# Fitting a minibinder to a SLOG family protein

How can a small protein complement a surface where an exposed strand and greasy side chains lie beside acids and bases? This site on a SLOG family protein from Agathobaculum poses that problem for an 83-residue minibinder. All structures and outcomes below come from computation, with no affinity measured.

Target: MQEFRPVTCCFTGYRAEKMPFAADDPVAVSVLAQALEQAIRKSAEDGYTRFFTGMSTGFDLWAAEAVLRLKPALGVQLLCAVPFDRQADQFPLGWKRKFNDTLLRADQVFVLSRDYYAGCFAARNRFMVEASSLVICYYDGCPGGTRQTVQLAKRSGLRIMNLADGQLVLPSL

Starting binder: MSFKLKRMQDLENPGIKFIINITDPSAADPLRLYPKVKDGEVSLEIDPEGLKGVELTDEDKEEIKKLIEEALKEAKEFVEKNK

Predicted complex (target, then binder):
């Protein structure tokens, strides 16, 4: 893990319900997907080859899908950090399908705990940050796990690429 | 039905675990396989919750059995290499 830290990036961002758009808005989701792909391409140009996702609904799984779409062209790897075995058992059907597909297509999957415990998500986030030298995030000041992860990344000296700092640009009509 | 074995790194002992993913429109949960080491012997604990509500044919059961045998072989190799 530590020997690959200089070429490893991790993602952090809001779950689907906290994003500033509805998860079933195809235009907004497409704009985010394009922003994610642009960030991943830029990171790959800078020498990043390994991308960690936390596998939560929303940003994490959209980011994972963007990595998988770019994998044939860029040769980058997707790594999954799963906080506990049953993370997705209670996801809505559509998110559970994305989770399972991502899990099967990932290059490596790390499972941190068999059972849920208070703090397992924070431990998963720390695991990814400690393995990485870059964070790609969506963070606009909302308190919660994303804020804590971004603050940890800053204290640890990681580079930060925050997609909330740029405008989400609609595709050309 | 289609079944796929996925090996994963487990941060808990013995360091390896598996799922068998079930391709099913009902979005069935995966079958979870937990390697255990006792007195040098490797076995697999199978989580019985993974197939709740899934109807399996004899062909499905035989495919699952093959994947479990494959997972056990991989677990034995992993434990041996990490002694």
């Amino acid at each position: 893990m530590q020997e690959f830290r200089p070429v490893t990036c991790c993602f952090t961002g809001y779950r689907a319900e906290k994003m500033p758009f509805a998860a079933d808005d195809p235009v907004a989701v497409s704009v985010l997907a394009q922003a994610l792909e642009q960030a991943i391409r830029k990171s790959a140009e800078d020498g990043y080859t390994r991308f960690f996702t936390g596998m939560s609904t929303g940003f994490d799984l959209w980011a994972a899908e963007a990595v998988l779409r770019l994998k044939p062209a860029l040769g980058v790897q997707l790594l999954c950090a799963v906080p506990f075995d049953r993370q997705a058992d209670q996801f809505p059907l559509g998110w559970k399908r994305k989770f399972n597909d991502t899990l099967l297509r990932a290059d490596q999957v790390f499972v941190l705990s068999r059972d849920y415990y208070a703090g397992c998500f924070a431990a998963r986030n720390r695991f990814m940050v400690e393995a990485s030298s870059l964070v790609i995030c969506y963070y606009d000041g909302c308190p919660g796990g994303t804020r804590q992860t971004v603050q940890l990344a800053k204290r640890s000296g990681l580079r930060i690429m925050n997609l909330a700092d740029g405008q989400l640009v609609l595709p050309s009509l | 039905m289609s079944f796929k074995l996925k090996r994963m790194q487990d941060l808990e002992n013995p360091g390896i675990k598996f799922i068998i993913n079930i391709t099913d429109p009902s979005a069935a949960d995966p079958l979870r396989l937990y390697p255990k080491v006792k007195d040098g012997e490797v076995s697999l604990e199978i989580d019985p919750e993974g197939l709740k509500g899934v109807e399996l044919t004899d062909e499905d059961k035989e495919e699952i059995k093959k994947l479990i045998e494959e997972a056990l072989k991989e677990a034995k190799e992993f434990v041996e290499k990490n002694k």

Each variant is built on and compared with the current lead, initially the starting binder. All mutations are in the binder.

## 1. Lys6Asn + Asp29Leu

On strand 1, Lys6 hydrogen-bonds to the backbone of target Leu104 and Ala106. Loop residue Asp29 pairs with target Lys96 but lies near target Asp89. What follows when both become neutral?

The modelled interface deteriorates sharply. Asn6 only grazes the target, and Leu29 rests against target Asp89. Losing the hydrogen bonds, the salt bridge or both could explain it.

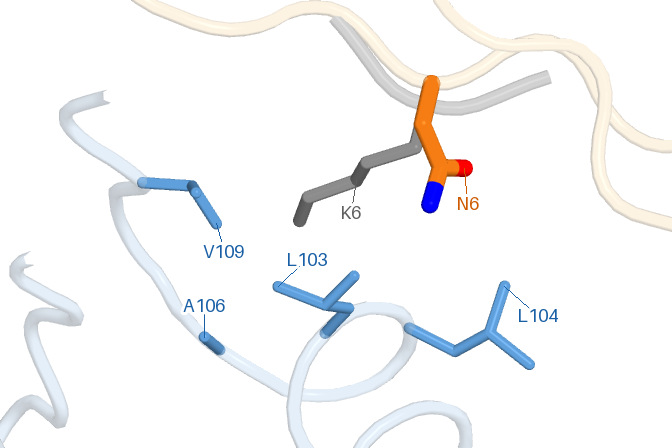
Lys6Asn near target Leu103, Leu104 and Ala106, with the old side chain gray, the new orange and target residues blue. The close-ups each come from a single predicted structure, whose polar contacts are dashed; the text counts only contacts that most of the models share.

## 2. Lys6Glu + Arg32Glu

Lys6 bonds to target backbone, while Arg32 on strand 3 lies against target Asp85 and Arg86 and pairs with Asp89. How does reversing both charges fare?

The calculation strongly disfavors it and yields no reliable placement. Glutamate cannot donate lysine's hydrogen bonds and may repel the target's aspartates, so either mutation could be responsible.

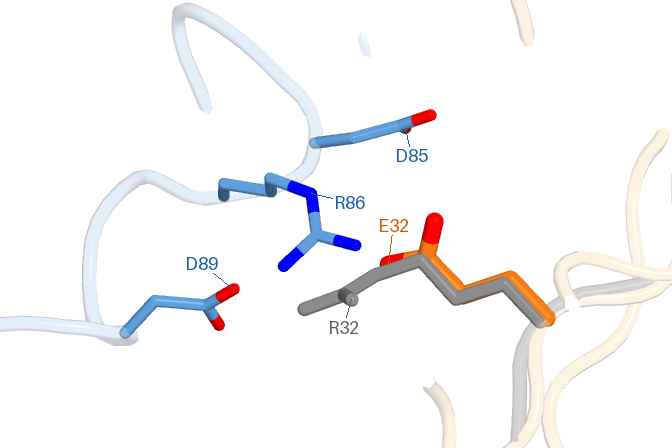
Arg32Glu, overlaid on the earlier design's pose, near target Asp85, Arg86 and Asp89.

## 3. Met8Gln

Met8 on strand 1 touches target Leu103, Val109 and Val111. What does a polar side chain of similar length do here?

It brings a predicted gain and becomes the current lead. Gln8 keeps the valine contacts. Elsewhere, binder Pro25 meets target Asp101, binder Ala27 meets target Lys96, and binder Arg32 bonds to the backbone of target Asp85. The benefit may come from this wider resettling.

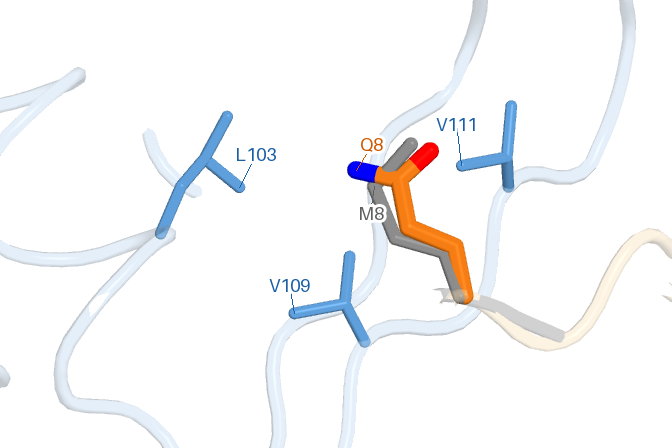
Met8Gln beside target Leu103, Val109 and Val111.

## 4. Tyr34Ile

Tyr34 on strand 3 hydrogen-bonds to target Asp85 and lies against target Arg114. Can isoleucine stand in?

The predicted loss is large. Ile34 holds no lasting contact, probably because it lacks both the ring's reach and the hydroxyl.

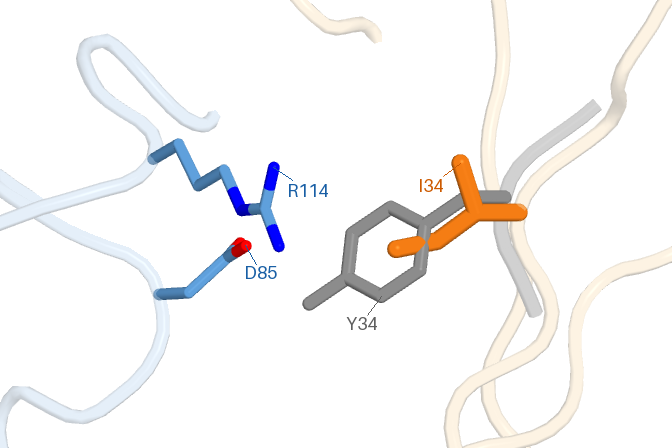
Tyr34Ile with target Asp85 and Arg114.

## 5. Asn21His

Asn21 on strand 2 only brushes target Asn100 and Leu104. What does a larger polar ring offer?

This variant underperforms in silico. His21 fits against both residues, but binder Lys4 loses its bond to the Leu104 backbone, binder Lys6 switches there from target Ala106, and binder Pro25 leaves target Asp101. The added bulk may unsettle neighboring contacts.

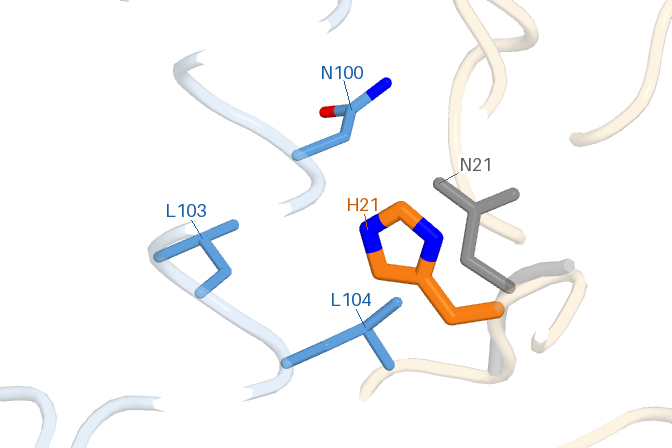
Asn21His near target Asn100, Leu103 and Leu104.

## 6. Ile19Val + Asp29Asn

Ile19 on strand 2 touches target Leu103, and Asp29 pairs with target Lys96. How do two conservative mutations fare?

The modelled interaction gets much weaker. Val19 falls short of Leu103, while Asn29 trades the salt bridge for a hydrogen bond to Lys96. Lost reach and lost charge may both contribute.

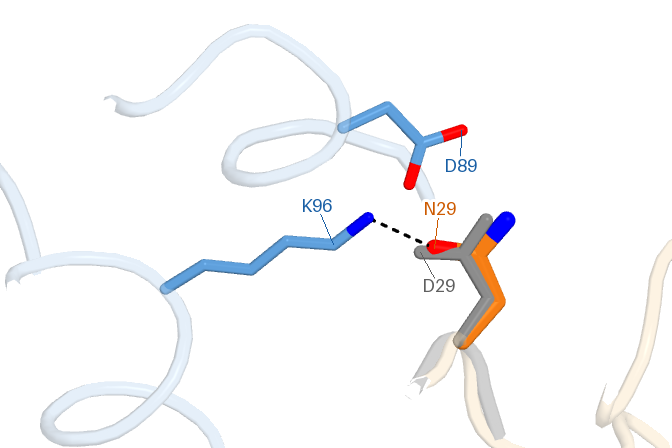
Asp29Asn beside target Asp89 and Lys96.

## 7. Ile22Val

Ile22 on strand 2 skims target Leu104. Does removing a methyl group matter?

The prediction is essentially unchanged, and the current lead stays. Val22 also skims Leu104, suggesting that the methyl adds little.

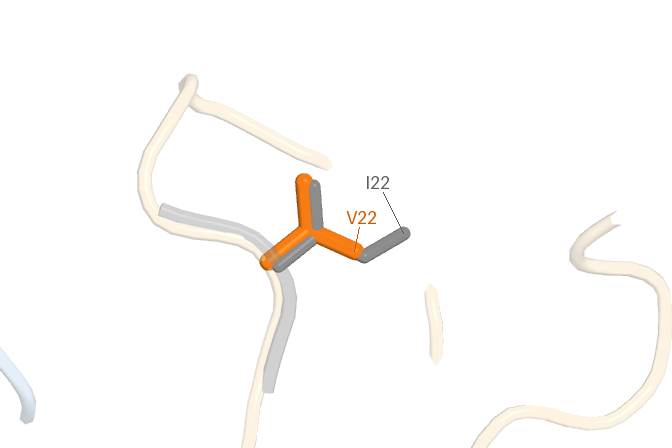
Ile22Val, with no target residue close enough to draw.

## 8. Asp29Glu + Glu49Arg

Asp29 pairs with target Lys96, and Glu49, in another loop, grazes target Arg86. What if the first lengthens and the second turns positive?

A large predicted loss follows. Glu29 abandons Lys96 for Arg86, while Arg49 presses its positive charge against that same arginine. Repulsion or the redirected salt bridge could be the cause.

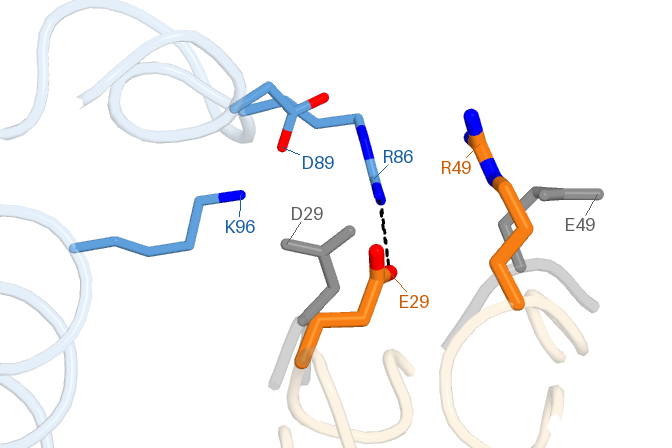
Asp29Glu + Glu49Arg among target Arg86, Asp89 and Lys96.

## 9. Ile19Trp + Arg32Lys

Ile19 contacts target Leu103, and Arg32 bonds to the backbone of target Asp85. What comes of a bigger hydrophobe and a different base?

The pair is heavily disfavored by the calculation, which cannot place the binder with confidence. Tryptophan may crowd the interface, or lysine may lack arginine's bonding geometry, but no contacts are available to decide.

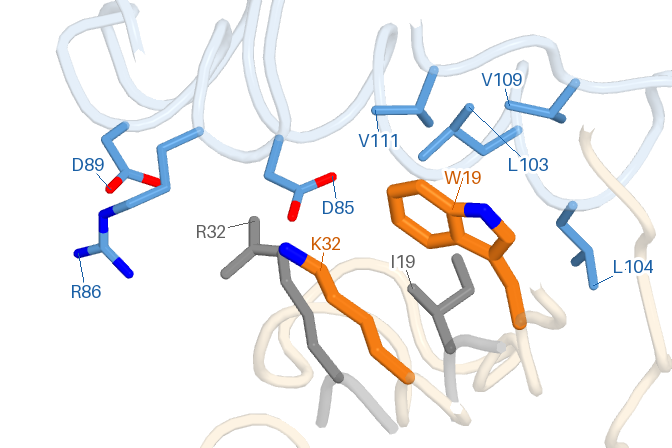
Ile19Trp + Arg32Lys with target residues including Asp85, Asp89 and Leu103.

## 10. Arg32Asn

Arg32 engages target Asp85 but sits near the like charge of target Arg86. Is a short, neutral residue preferable?

The modelled interface deteriorates greatly, and Asn32 scarcely reaches Asp85. Arginine's length and hydrogen-bonding head apparently outweigh the repulsion, consistent with the glutamate and lysine variants.

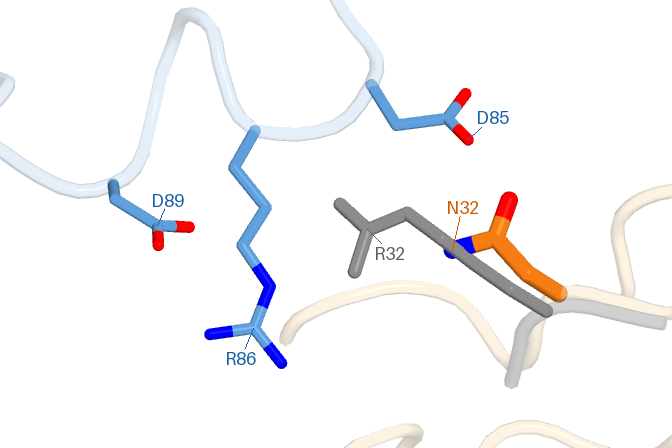
Arg32Asn near target Asp85, Arg86 and Asp89.

## 11. Ala28Gly

Loop residue Ala28 hydrogen-bonds to target Asn100 through its backbone. Does its side chain matter?

Without it, the binder underperforms badly in silico. Gly28 merely brushes Asn100, and binder Ser26 also loses its bond to that residue. Glycine's flexibility probably loosens the loop.

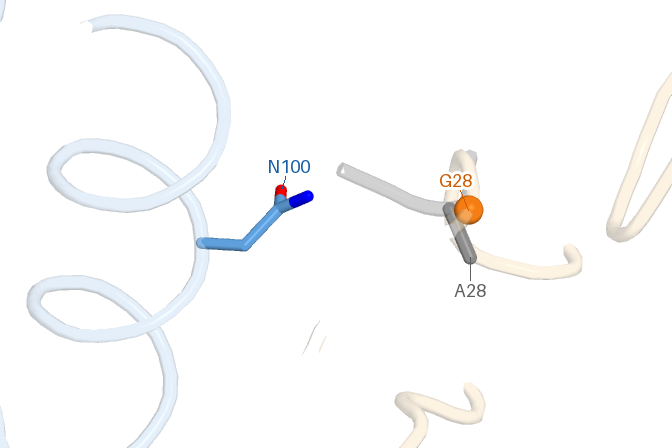
Ala28Gly beside target Asn100.

## 12. Ile19Val + Pro30Ser

Ile19 rests on target Leu103, while loop residue Pro30 lightly touches target Asn100. What happens with valine and serine?

The predicted loss is severe, and no dependable binding arrangement emerges. Shortening residue 19 may remove packing, and replacing proline may relax the loop, but neither effect is isolated.

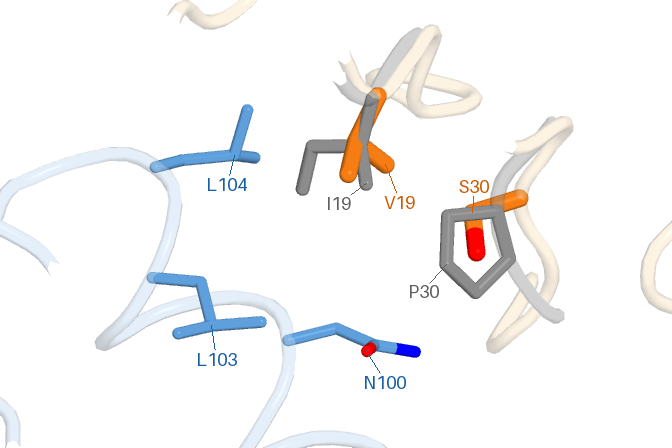
Ile19Val + Pro30Ser near target Asn100, Leu103 and Leu104.

## 13. Glu49Asn

Glu49 has only glancing contact with target Arg86. What does neutralizing it do?

The calculation shows no real preference, so the current lead stays. Asn49 makes no persistent contact, and the original charge seems dispensable.

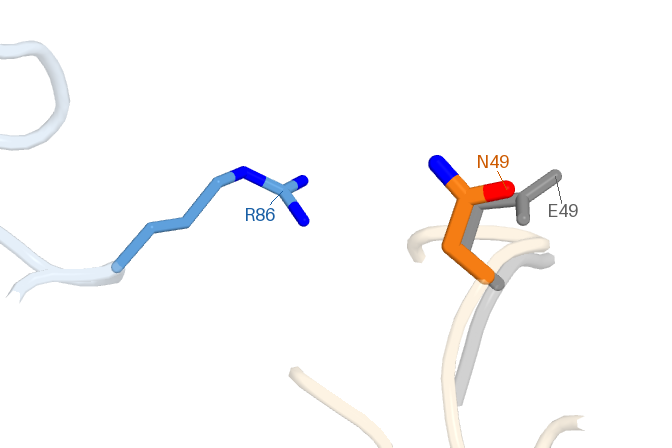
Glu49Asn near target Arg86.

## 14. Glu12Lys + Ser26Asn

In separate loops, Glu12 touches target Ser113 and the Ser26 backbone bonds to target Asn100. How do lysine and asparagine compare?

The modelled interaction becomes far weaker. Asn26 keeps the backbone bond, while Lys12 leaves Ser113 and just grazes target Leu112. A positive charge near target Arg114 may be unwelcome, though Asn26 could also contribute.

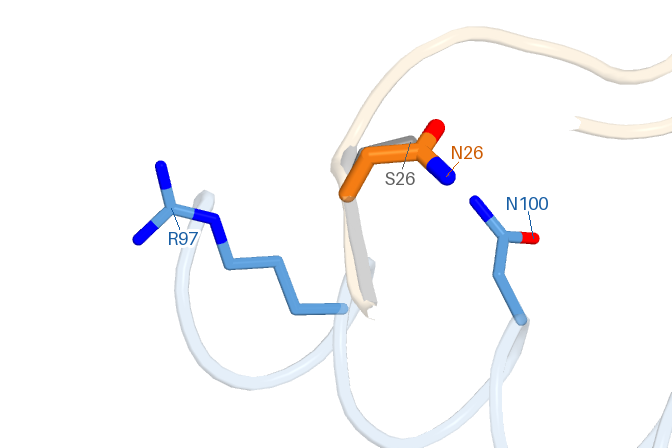
Ser26Asn beside target Arg97 and Asn100.

## 15. Ser26Glu

Ser26 uses its backbone to bond to target Asn100, on the helix bearing Arg97. Does an acid suit this position?

Glutamate is strongly disfavored by the calculation. Glu26 hardly meets Arg97 and loses the Asn100 bond, while binder Pro25 leaves target Asp101. The long, charged side chain may displace the loop.

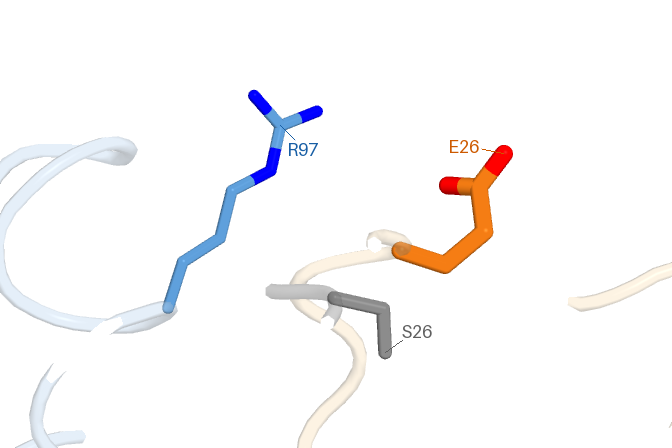
Ser26Glu near target Arg97.

## 16. Glu12Lys + Glu45Asn

Glu12 contacts target Ser113, and Glu45 on strand 4 pairs with target Arg114. What results from replacing both acids?

The variant underperforms by a wide margin in silico. Lys12 touches target Leu112 and Ser113 and hydrogen-bonds to target Tyr117, but Asn45 loses the salt bridge. Together, the mutations probably leave Arg114 poorly complemented.

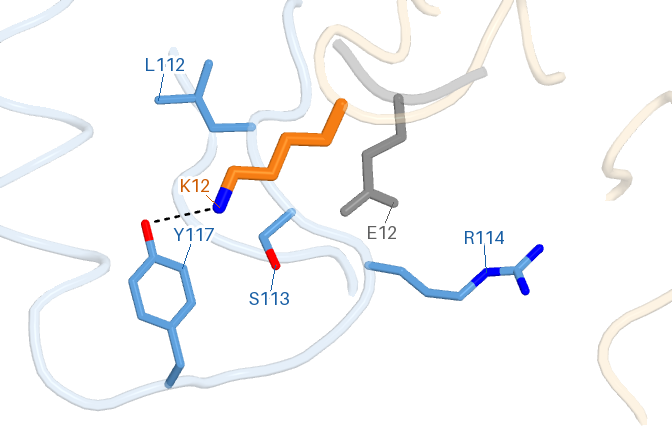
Glu12Lys among target Leu112, Ser113, Arg114 and Tyr117.

## 17. Gln9Asn + Asp10Met

On strand 1, Gln9 pairs backbone to backbone with target Val109 and Val111 and touches Phe110, while Asp10 skims target Val111. What do a shorter amide and a flexible hydrophobe bring?

The modelled interface improves, making this the current lead. Asn9 preserves those contacts and adds a hydrogen bond to the Val109 backbone. Met10 lies across target Val111, Ser113 and Arg114. Either mutation, or both, may reinforce the strand pairing.

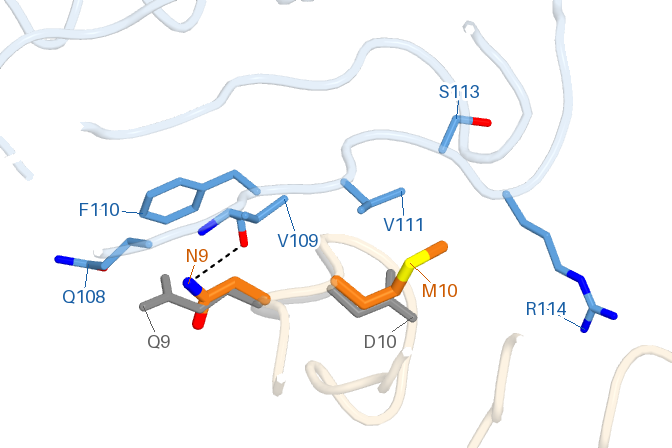
Gln9Asn + Asp10Met along target Val109, Phe110, Val111, Ser113 and Arg114.

## 18. Gly50Arg

Loop residue Gly50 has no sustained target contact. What does arginine change?

It produces a large predicted loss. Arg50 does not engage the target either, yet binder Lys4 and Lys6 lose their bonds to target backbone. Local contacts do not explain this, though the loop may need a conformation that glycine adopts easily.

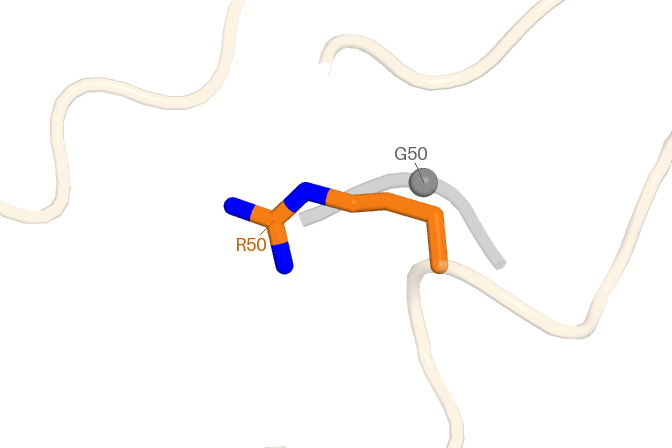
Gly50Arg, with no target residue near enough to show.

## What this target wants

The best design, variant 17, carries Met8Gln + Gln9Asn + Asp10Met. It far outperforms the start in silico, and its interface is confidently predicted.

Final binder: MSFKLKRQNMLENPGIKFIINITDPSAADPLRLYPKVKDGEVSLEIDPEGLKGVELTDEDKEEIKKLIEEALKEAKEFVEKNK

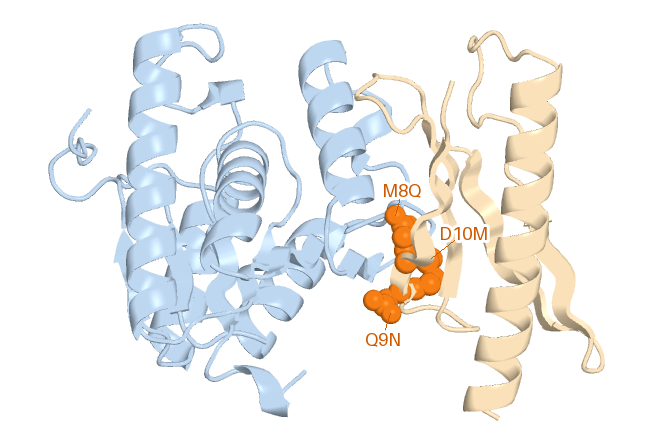
The final complex, with the target pale blue, the binder pale orange and the mutated side chains as orange spheres.

The predictions favor backbone pairing of binder residues 9 and 11 with target Val109 and Val111, supported by Gln8 and the combination of Asn9 and Met10. In the favored model, binder Leu11 covers target Leu112 and Phe127, binder Ile19 reaches target Leu103, and binder Lys4 and Lys6 donate hydrogen bonds to target backbone.

At the charged patch, the calculations favor binder Arg32 against target Asp85 and Asp89, and binder Tyr34 with its ring and hydroxyl against Asp85. Binder acids at 29, 45 and 47 meet target Lys96, Arg114 and Arg86, respectively. Small residues, Ser26 and Ala28, present the binder's loop backbone to target Asn100.

The predictions argue against shortening binder residues 32 or 34, and against histidine at 21, glutamate at 26, glycine at 28 or arginine at 50. Mutations at 6, 12, 19, 29, 30 and 45 are disfavored only as parts of pairs, so their individual costs remain uncertain. Peripheral positions 22 and 49 tolerate mild changes.